The starting design was a 67-residue minibinder that laid two helices against a Uma2 family endonuclease from Amycolatopsis. All structures here were modeled, and every verdict on binding is a prediction drawn from a computed score for the interface, not a measurement.

Target sequence: MAAPVGELRVETPPGGWTVDALLALPPGRLAGGVVELVDGLVLVSPLARLEHQRLVGRLWGRLTSGAGAGLEVLPGVNLVLGNRNNRLLIPDLVVSSAPGLEGVSLTEKEVVLVVEIESPSTRVHDRILKKALYAEALISYYLLIDPEQESATLFALADGEYAPHTKSEGGVLSLTEPFTAEVDLRG

Starting binder sequence: DKELERRIKLMQELIQGNEDHIAELRARGKDKTPRGREDIAYAQFNLQNAKEVLARLLRERERRRRQ

Here is the predicted structure of the unmutated complex.
Amino acid sequence: MAAPVGELRVETPPGGWTVDALLALPPGRLAGGVVELVDGLVLVSPLARLEHQRLVGRLWGRLTSGAGAGLEVLPGVNLVLGNRNNRLLIPDLVVSSAPGLEGVSLTEKEVVLVVEIESPSTRVHDRILKKALYAEALISYYLLIDPEQESATLFALADGEYAPHTKSEGGVLSLTEPFTAEVDLRG
Amino acid sequence: DKELERRIKLMQELIQGNEDHIAELRARGKDKTPRGREDIAYAQFNLQNAKEVLARLLRERERRRRQ
Repeated sequence: MAAPVGELRVETPPGGWTVDALLALPPGRLAGGVVELVDGLVLVSPLARLEHQRLVGRLWGRLTSGAGAGLEVLPGVNLVLGNRNNRLLIPDLVVSSAPGLEGVSLTEKEVVLVVEIESPSTRVHDRILKKALYAEALISYYLLIDPEQESATLFALADGEYAPHTKSEGGVLSLTEPFTAEVDLRG
Repeated sequence: DKELERRIKLMQELIQGNEDHIAELRARGKDKTPRGREDIAYAQFNLQNAKEVLARLLRERERRRRQ
């Protein structure tokens, strides 16, 4: 089944989408957008705008500068959660504990921090769905950034759920976990 | 059964959140710009997908209750 503008360009496979099926698609088969998969739910996002990508780059630089040996900051990687071939996410950034790992994807076993930058098309998914999924995967930290408000919250895992740990102040996020870093969220 | 109920509740929350968010975008006049219409179209597509997933989960719950 196909959808209108910003849609998948391929028919849904019999039995629904799986991680393997999505990763096997030739480049360009998705309607110029980003596709994620959660337990049969297909999430489609438009291509990122330049202001989003500039913030990704700034975050990457600041987080990389703060990360020590044994950590690697990666933008836009495939993150496969669990082992049921049913959860593929593409967070804006991850901090990985497995620098130099080969392949096309990470699993939760290699991820210390996930960063998502909200957009109008994805805000609810980042706040509700992905927050729950990353906590279920036992990823220690989730950083959620609202670029419209120039604000961010770092969540830390406590008893299987995320609780707020650090909030930005005045458009500046000052992290002490998972390592020391400061990011200016303003324009 | 606990996991299924958890998934149902999460999907219901996601649907309600997306419906509220689409309404908010329209109230802000986003339906009157090309960029805003694109954002709404993606949110509507994702909302419809969530409703289809919820329907499947509810059918599975009824199946389990009959067994």

Helix 1 of the binder ran along a helical stretch of the target, with L10, L14, N18 and H21 meeting the surface between target P120 and A132. Helix 2 followed a target strand from L41 to P46, resting Y42, F45 and V53 on it and hydrogen bonding to its backbone through N46 and N49. Salt bridges joined binder R7, R28, R35 and E38 to target D39, E148, E51 and R49, respectively. This design was the first reference, and each round was built on and compared with the reference then current.

Round 1 combined E to D at position 38 with V to L at position 53, and the pair was predicted to be neutral. Both sites lay on helix 2. The shorter aspartate gave up the salt bridge to target R49, while leucine rested on target L41 as valine had. Neither mutation was kept.

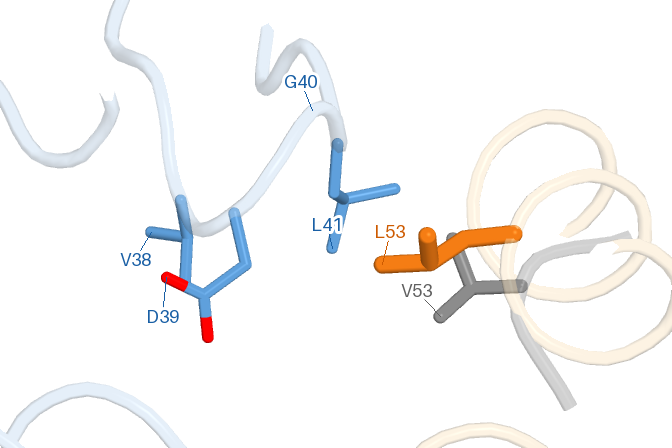
V to L at position 53, with the old side chain in gray, the new one in orange and target V38, D39, G40 and L41 in blue. Each close-up shows one of several predicted models, with close polar atoms joined by dashes; some don't hold up in repeat predictions, and the text doesn't count them.

In round 2, R to A at position 7 was inferior by the score. This helix 1 arginine had paired with target D39 while lying near the like charge of target R87, and alanine made no lasting contact. The salt bridge was apparently worth more than relief from the repulsion.

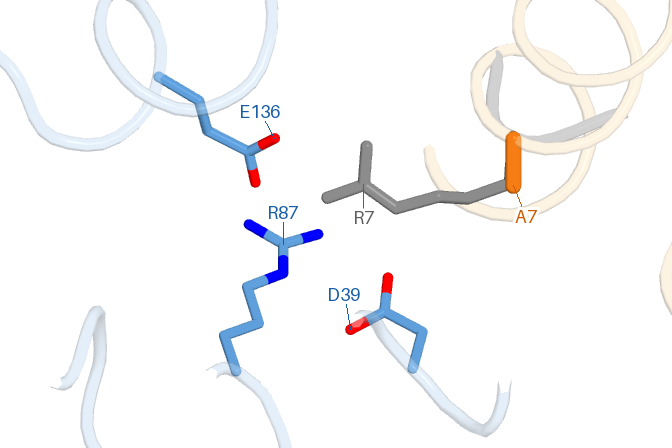
R to A at position 7, beside target D39, R87 and E136.

Round 3 paired L to Y at position 10 with V to L at position 53 and came out behind in the prediction. On helix 1, L10 had touched target L129 and A132, whereas tyrosine kept only L129. L53 again met target L41. Because L53 had been part of a neutral pair earlier, the bulkier, more polar tyrosine was the likelier cause, though it was not tested alone.

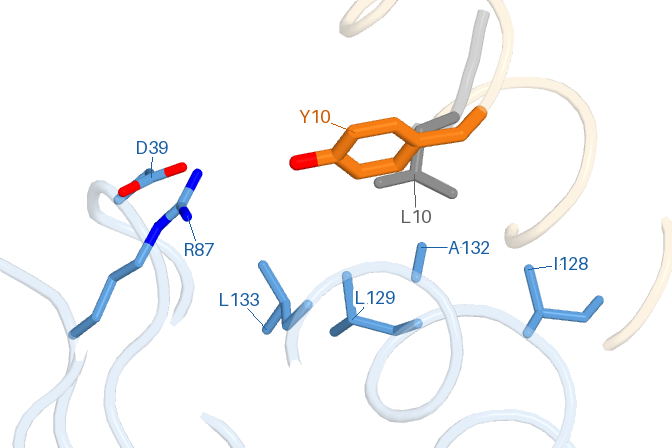
L to Y at position 10, with target residues including I128, L129 and A132.

A to L at position 50, in round 4, was predicted to be harmful. The helix 2 alanine had only grazed target L41, and leucine only grazed target H125. Meanwhile, binder L10, M11 and L14 lost their packing on target L129, L41 and V124, respectively, suggesting that the added bulk disturbed the seating of helix 1.

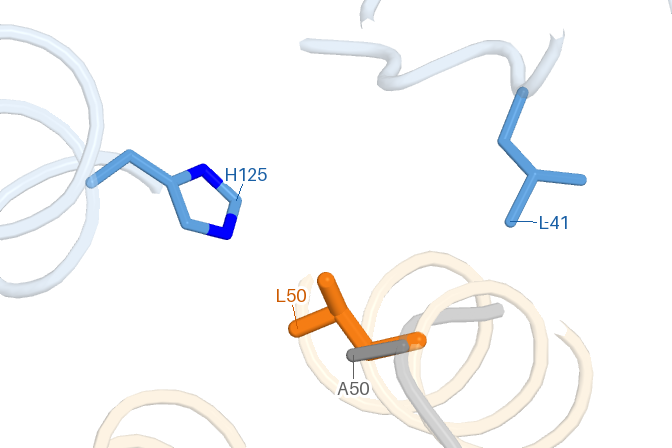
A to L at position 50, near target L41 and H125.

Round 5 introduced L to F at position 10 and L to G at position 14, a combination predicted to be deleterious. F10 merely brushed target L129, and glycine abandoned the contacts of L14 with target V124, H125 and L129. Lost hydrophobic packing was a plausible cause, and glycine also tends to destabilize helices, but the two mutations could not be separated.

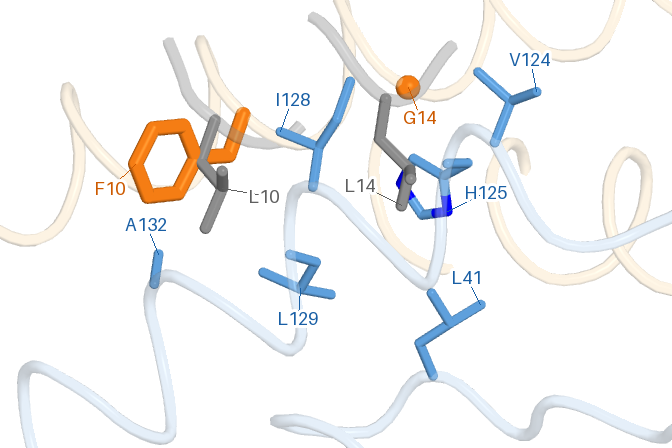
L to F at position 10 and L to G at position 14, with target residues including V124, H125, L129 and A132.

In round 6, N to L at position 18 came out ahead in the prediction. Leucine kept this helix 1 site against target V124 but dropped the hydrogen bond to target H125, and binder F45 gained contact with target V5. Leucine may have fitted the nonpolar valine surface better than asparagine did. This design became the reference.

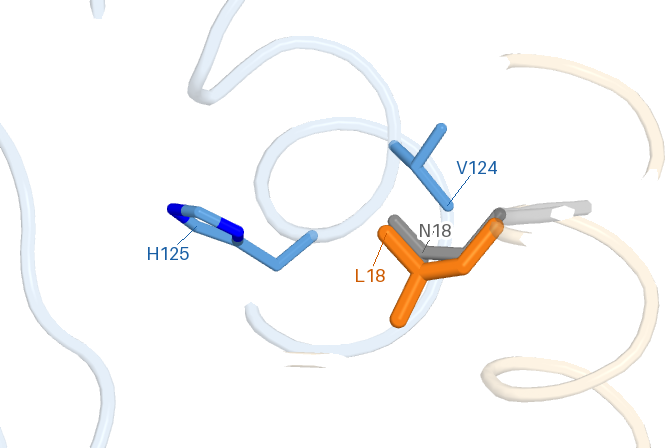
N to L at position 18, beside target V124 and H125.

Round 7, A to K at position 50, was far inferior by the score. Where alanine had skimmed target L41, lysine hydrogen bonded to target H125. Binder L10 and M11 again came away from target L129 and L41, and binder L14 traded target H125 for I128. Crowding, perhaps compounded by partial burial of a charge, appeared to outweigh the new bond.

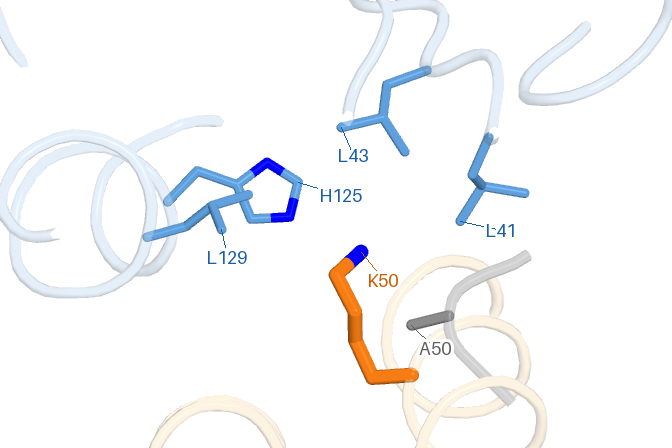
A to K at position 50, among target L41, L43, H125 and L129.

Round 8 joined L to W at position 14 with L to I at position 18 and was predicted to be harmful. Tryptophan retained the partners of L14, reached target L43 and hydrogen bonded to target H125, while I18 stayed on target V124. However, binder M11 lost target L41, and binder R28 lost its bridge to target E148. The large ring may have shifted helix 1, although isoleucine could also have contributed.

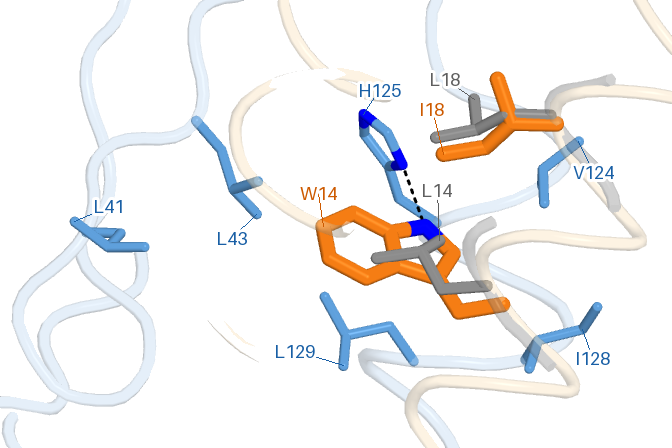
L to W at position 14 and L to I at position 18, with target residues including L41, L43, V124 and H125.

In round 9, A to Y at position 41 was predicted to be harmless. The helix 2 alanine had scarcely reached target V5. Tyrosine packed against it, but binder F45 lost its own contact with that valine, so one contact seemed simply to replace another. Alanine was retained.

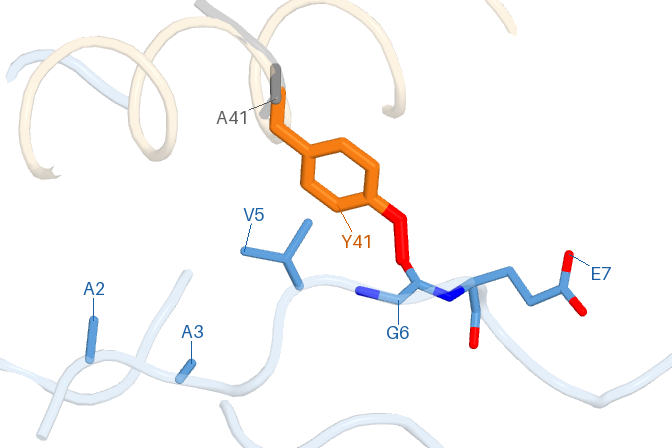
A to Y at position 41, near target A2, A3, V5, G6 and E7.

L to Q at position 18, in round 10, came out about level in the prediction. Glutamine lay against target V124 as leucine had. That a polar residue served about as well suggested that the gain over asparagine reflected size or helix preference more than hydrophobicity alone. The reference kept leucine.

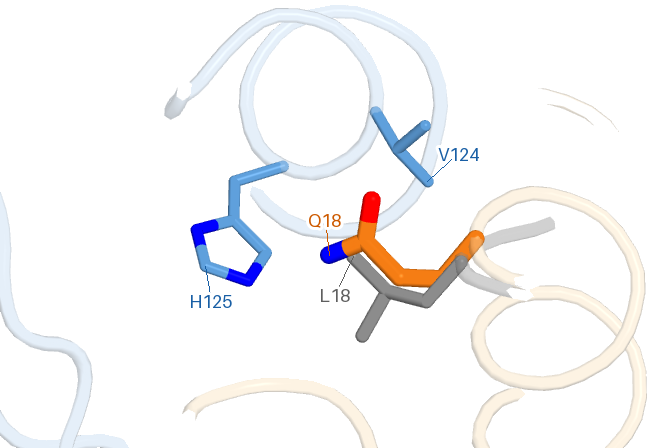
L to Q at position 18, beside target V124 and H125.

Round 11 changed A to I at position 43 and was predicted to be beneficial. Alanine on helix 2 had made no persistent contact, whereas isoleucine reached target S121, and binder H21 gained packing on target R123. The branched side chain probably filled space left open at the interface. I43 was carried forward with L18 in the new reference.

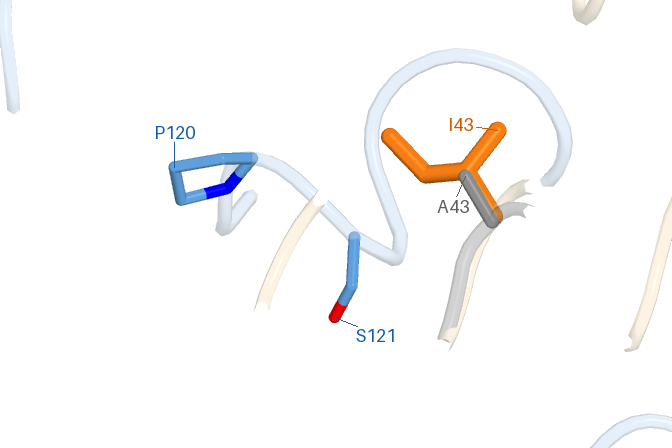
A to I at position 43, next to target P120 and S121.

In round 12, R to Q at position 28 was predicted to be neutral. The helix 1 arginine had bridged to target E148 but also sat near the positive charge of target R123, and glutamine engaged neither. Attraction and repulsion may have roughly canceled. The mutation was not adopted.

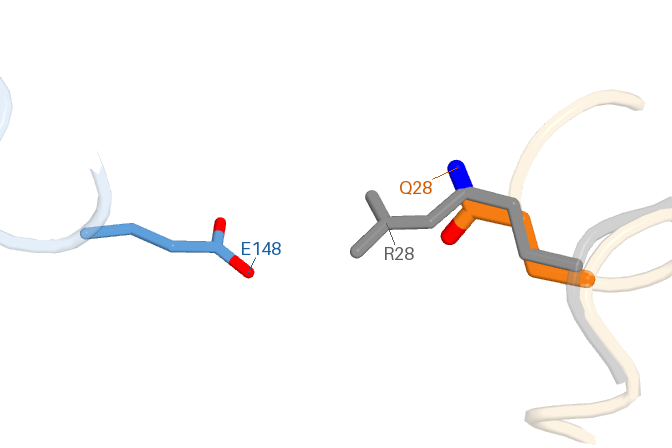
R to Q at position 28, with target E148.

Round 13 combined M to I at position 11 with R to E at position 35 and was about equal to the reference by the score. Isoleucine only brushed target L41, where methionine had packed. On helix 2, glutamate removed the charge repulsion with target R49, along with most of the contact there. Small gains and losses may have balanced, and the reference was unchanged.

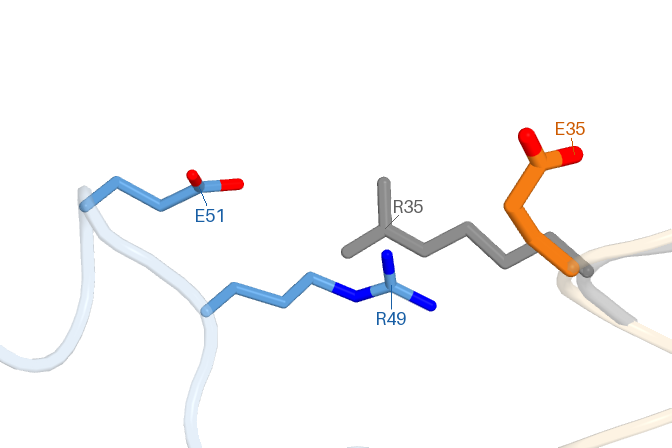
R to E at position 35, near target R49 and E51.

Round 14 brought L to Y at position 18 together with H to Y at position 21, and the result was superior by the score. Y18 kept the packing on target V124 and restored a hydrogen bond to target H125. Y21 exchanged histidine's bond to the backbone of target P120 for packing on that proline, while still covering target R123 and V124. Binder Y42 and I43 also gained contact with target S121 and P120, respectively, although binder E38 lost its salt bridge. Broad aromatic rings seemed to suit this patch, but neither could be credited alone. Both entered the reference.

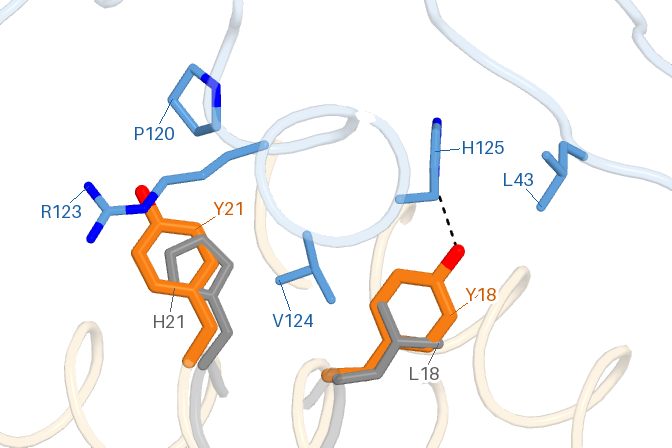
L to Y at position 18 and H to Y at position 21, with target L43, P120, R123, V124 and H125.

In round 15, R to N at position 6 with Y to L at position 21 came out behind in the prediction. R6 on helix 1 had made only glancing contact with target E136, and asparagine had no stable partner. L21 held target V124 but lost P120 and R123, and the contacts just gained by binder Y42 and I43 disappeared. Removal of the ring was the more likely cause, though it was not isolated.

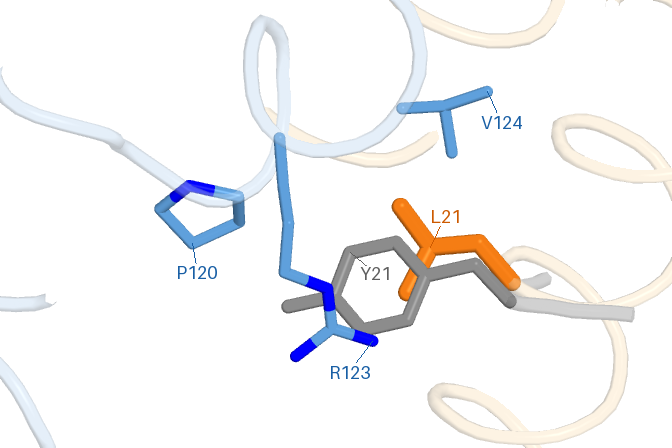
Y to L at position 21, beside target P120, R123 and V124.

N to W at position 46, in round 16, was predicted to be deleterious. Like asparagine, tryptophan touched target L43 and bonded to the backbone of target V44, and it extended to target P46, S121, T122 and H125. Yet binder L10 lost target A132, and binder L14 lost target V124 and H125. Extra bulk on helix 2 again appeared to come at the expense of helix 1.

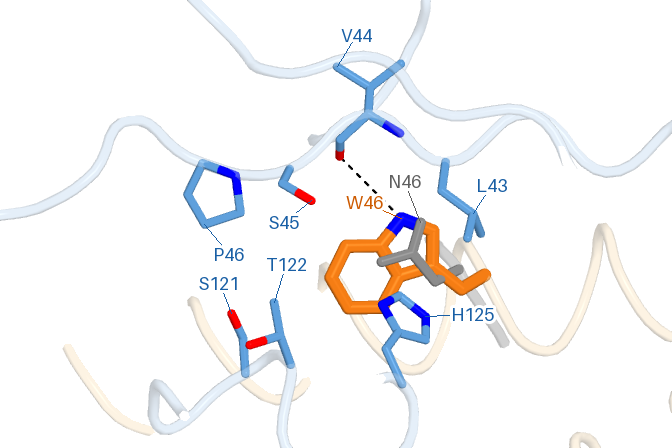
N to W at position 46, among target L43 to P46, S121, T122 and H125.

Round 17 changed I to Q at position 43 and came out far behind in the prediction. Isoleucine had packed against target P120 and S121, and glutamine instead hydrogen bonded to their backbone. Those bonds probably failed to repay the lost nonpolar packing and the cost of stripping water from an amide, although the contacts alone did not explain the size of the drop.

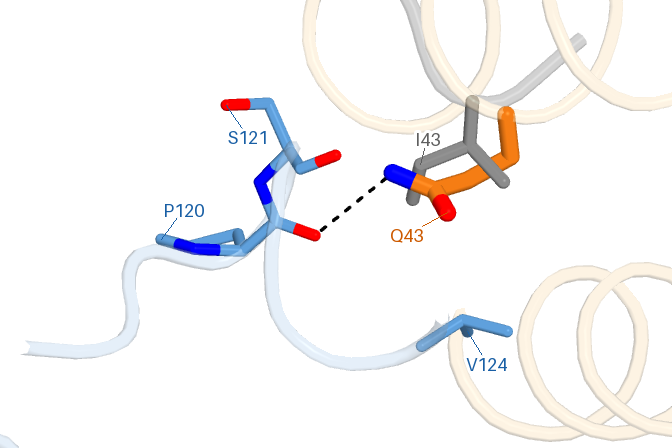
I to Q at position 43, near target P120, S121 and V124.

In round 18, A to W at position 50 was inferior by the score. In place of alanine's slight touch on target L41, tryptophan lay against target V38, L43 and L129. Binder E13 and L14 picked up target I128, but binder L10 and M11 lost target L129 and L41, just as with leucine and lysine at this site. The ring presumably competed for surface that helix 1 already used.

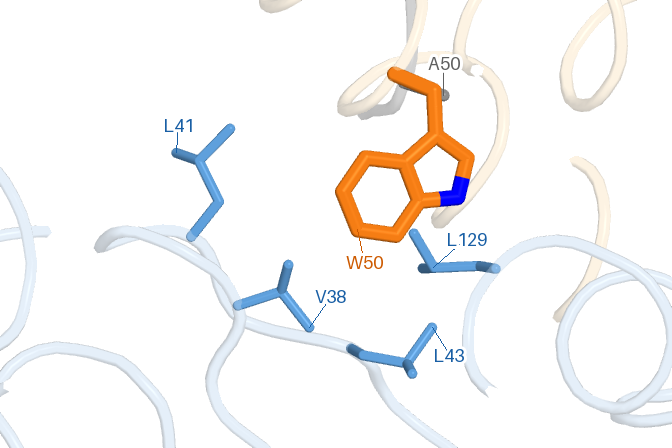
A to W at position 50, among target V38, L41, L43 and L129.

The best design overall was the reference established in round 14. It differed from the start by N to Y at position 18, H to Y at position 21 and A to I at position 43. It came out far ahead of the starting design in the prediction, and its interface was modeled with confidence.

Final binder sequence: DKELERRIKLMQELIQGYEDYIAELRARGKDKTPRGREDIAYIQFNLQNAKEVLARLLRERERRRRQ

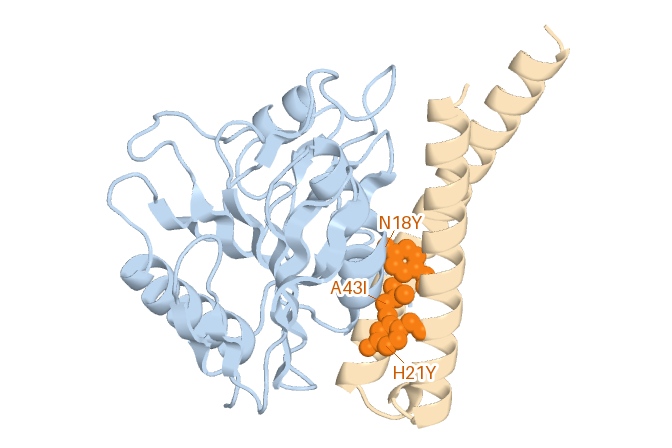
The whole final complex, with the target in pale blue, the binder in pale orange and the side chains that differ from the start as orange spheres.

Taken together, the predictions favored a binder that covered the target patch from P120 to H125, with tyrosines as a pair at positions 18 and 21 and a nonpolar, branched residue at position 43. They favored keeping leucines at binder positions 10 and 14 against the target surface from V124 to A132, and arginine at position 7 opposite target D39. Along the target strand, the best design retained aromatic packing from Y42 and F45 and backbone hydrogen bonds from N46 and N49, although of these only position 46 was varied. Binder positions 11, 28, 35, 38, 41 and 53 appeared more tolerant, several on the evidence of paired mutations only.

The predictions disfavored a polar amide at position 43, tryptophan at position 46, and every larger replacement tried for alanine at position 50. They also disfavored the combinations that put aromatic rings at position 10 or 14, or leucine at position 21. On this target, added bulk appeared to pay where it reached open surface, and to cost where it displaced the existing packing of helix 1.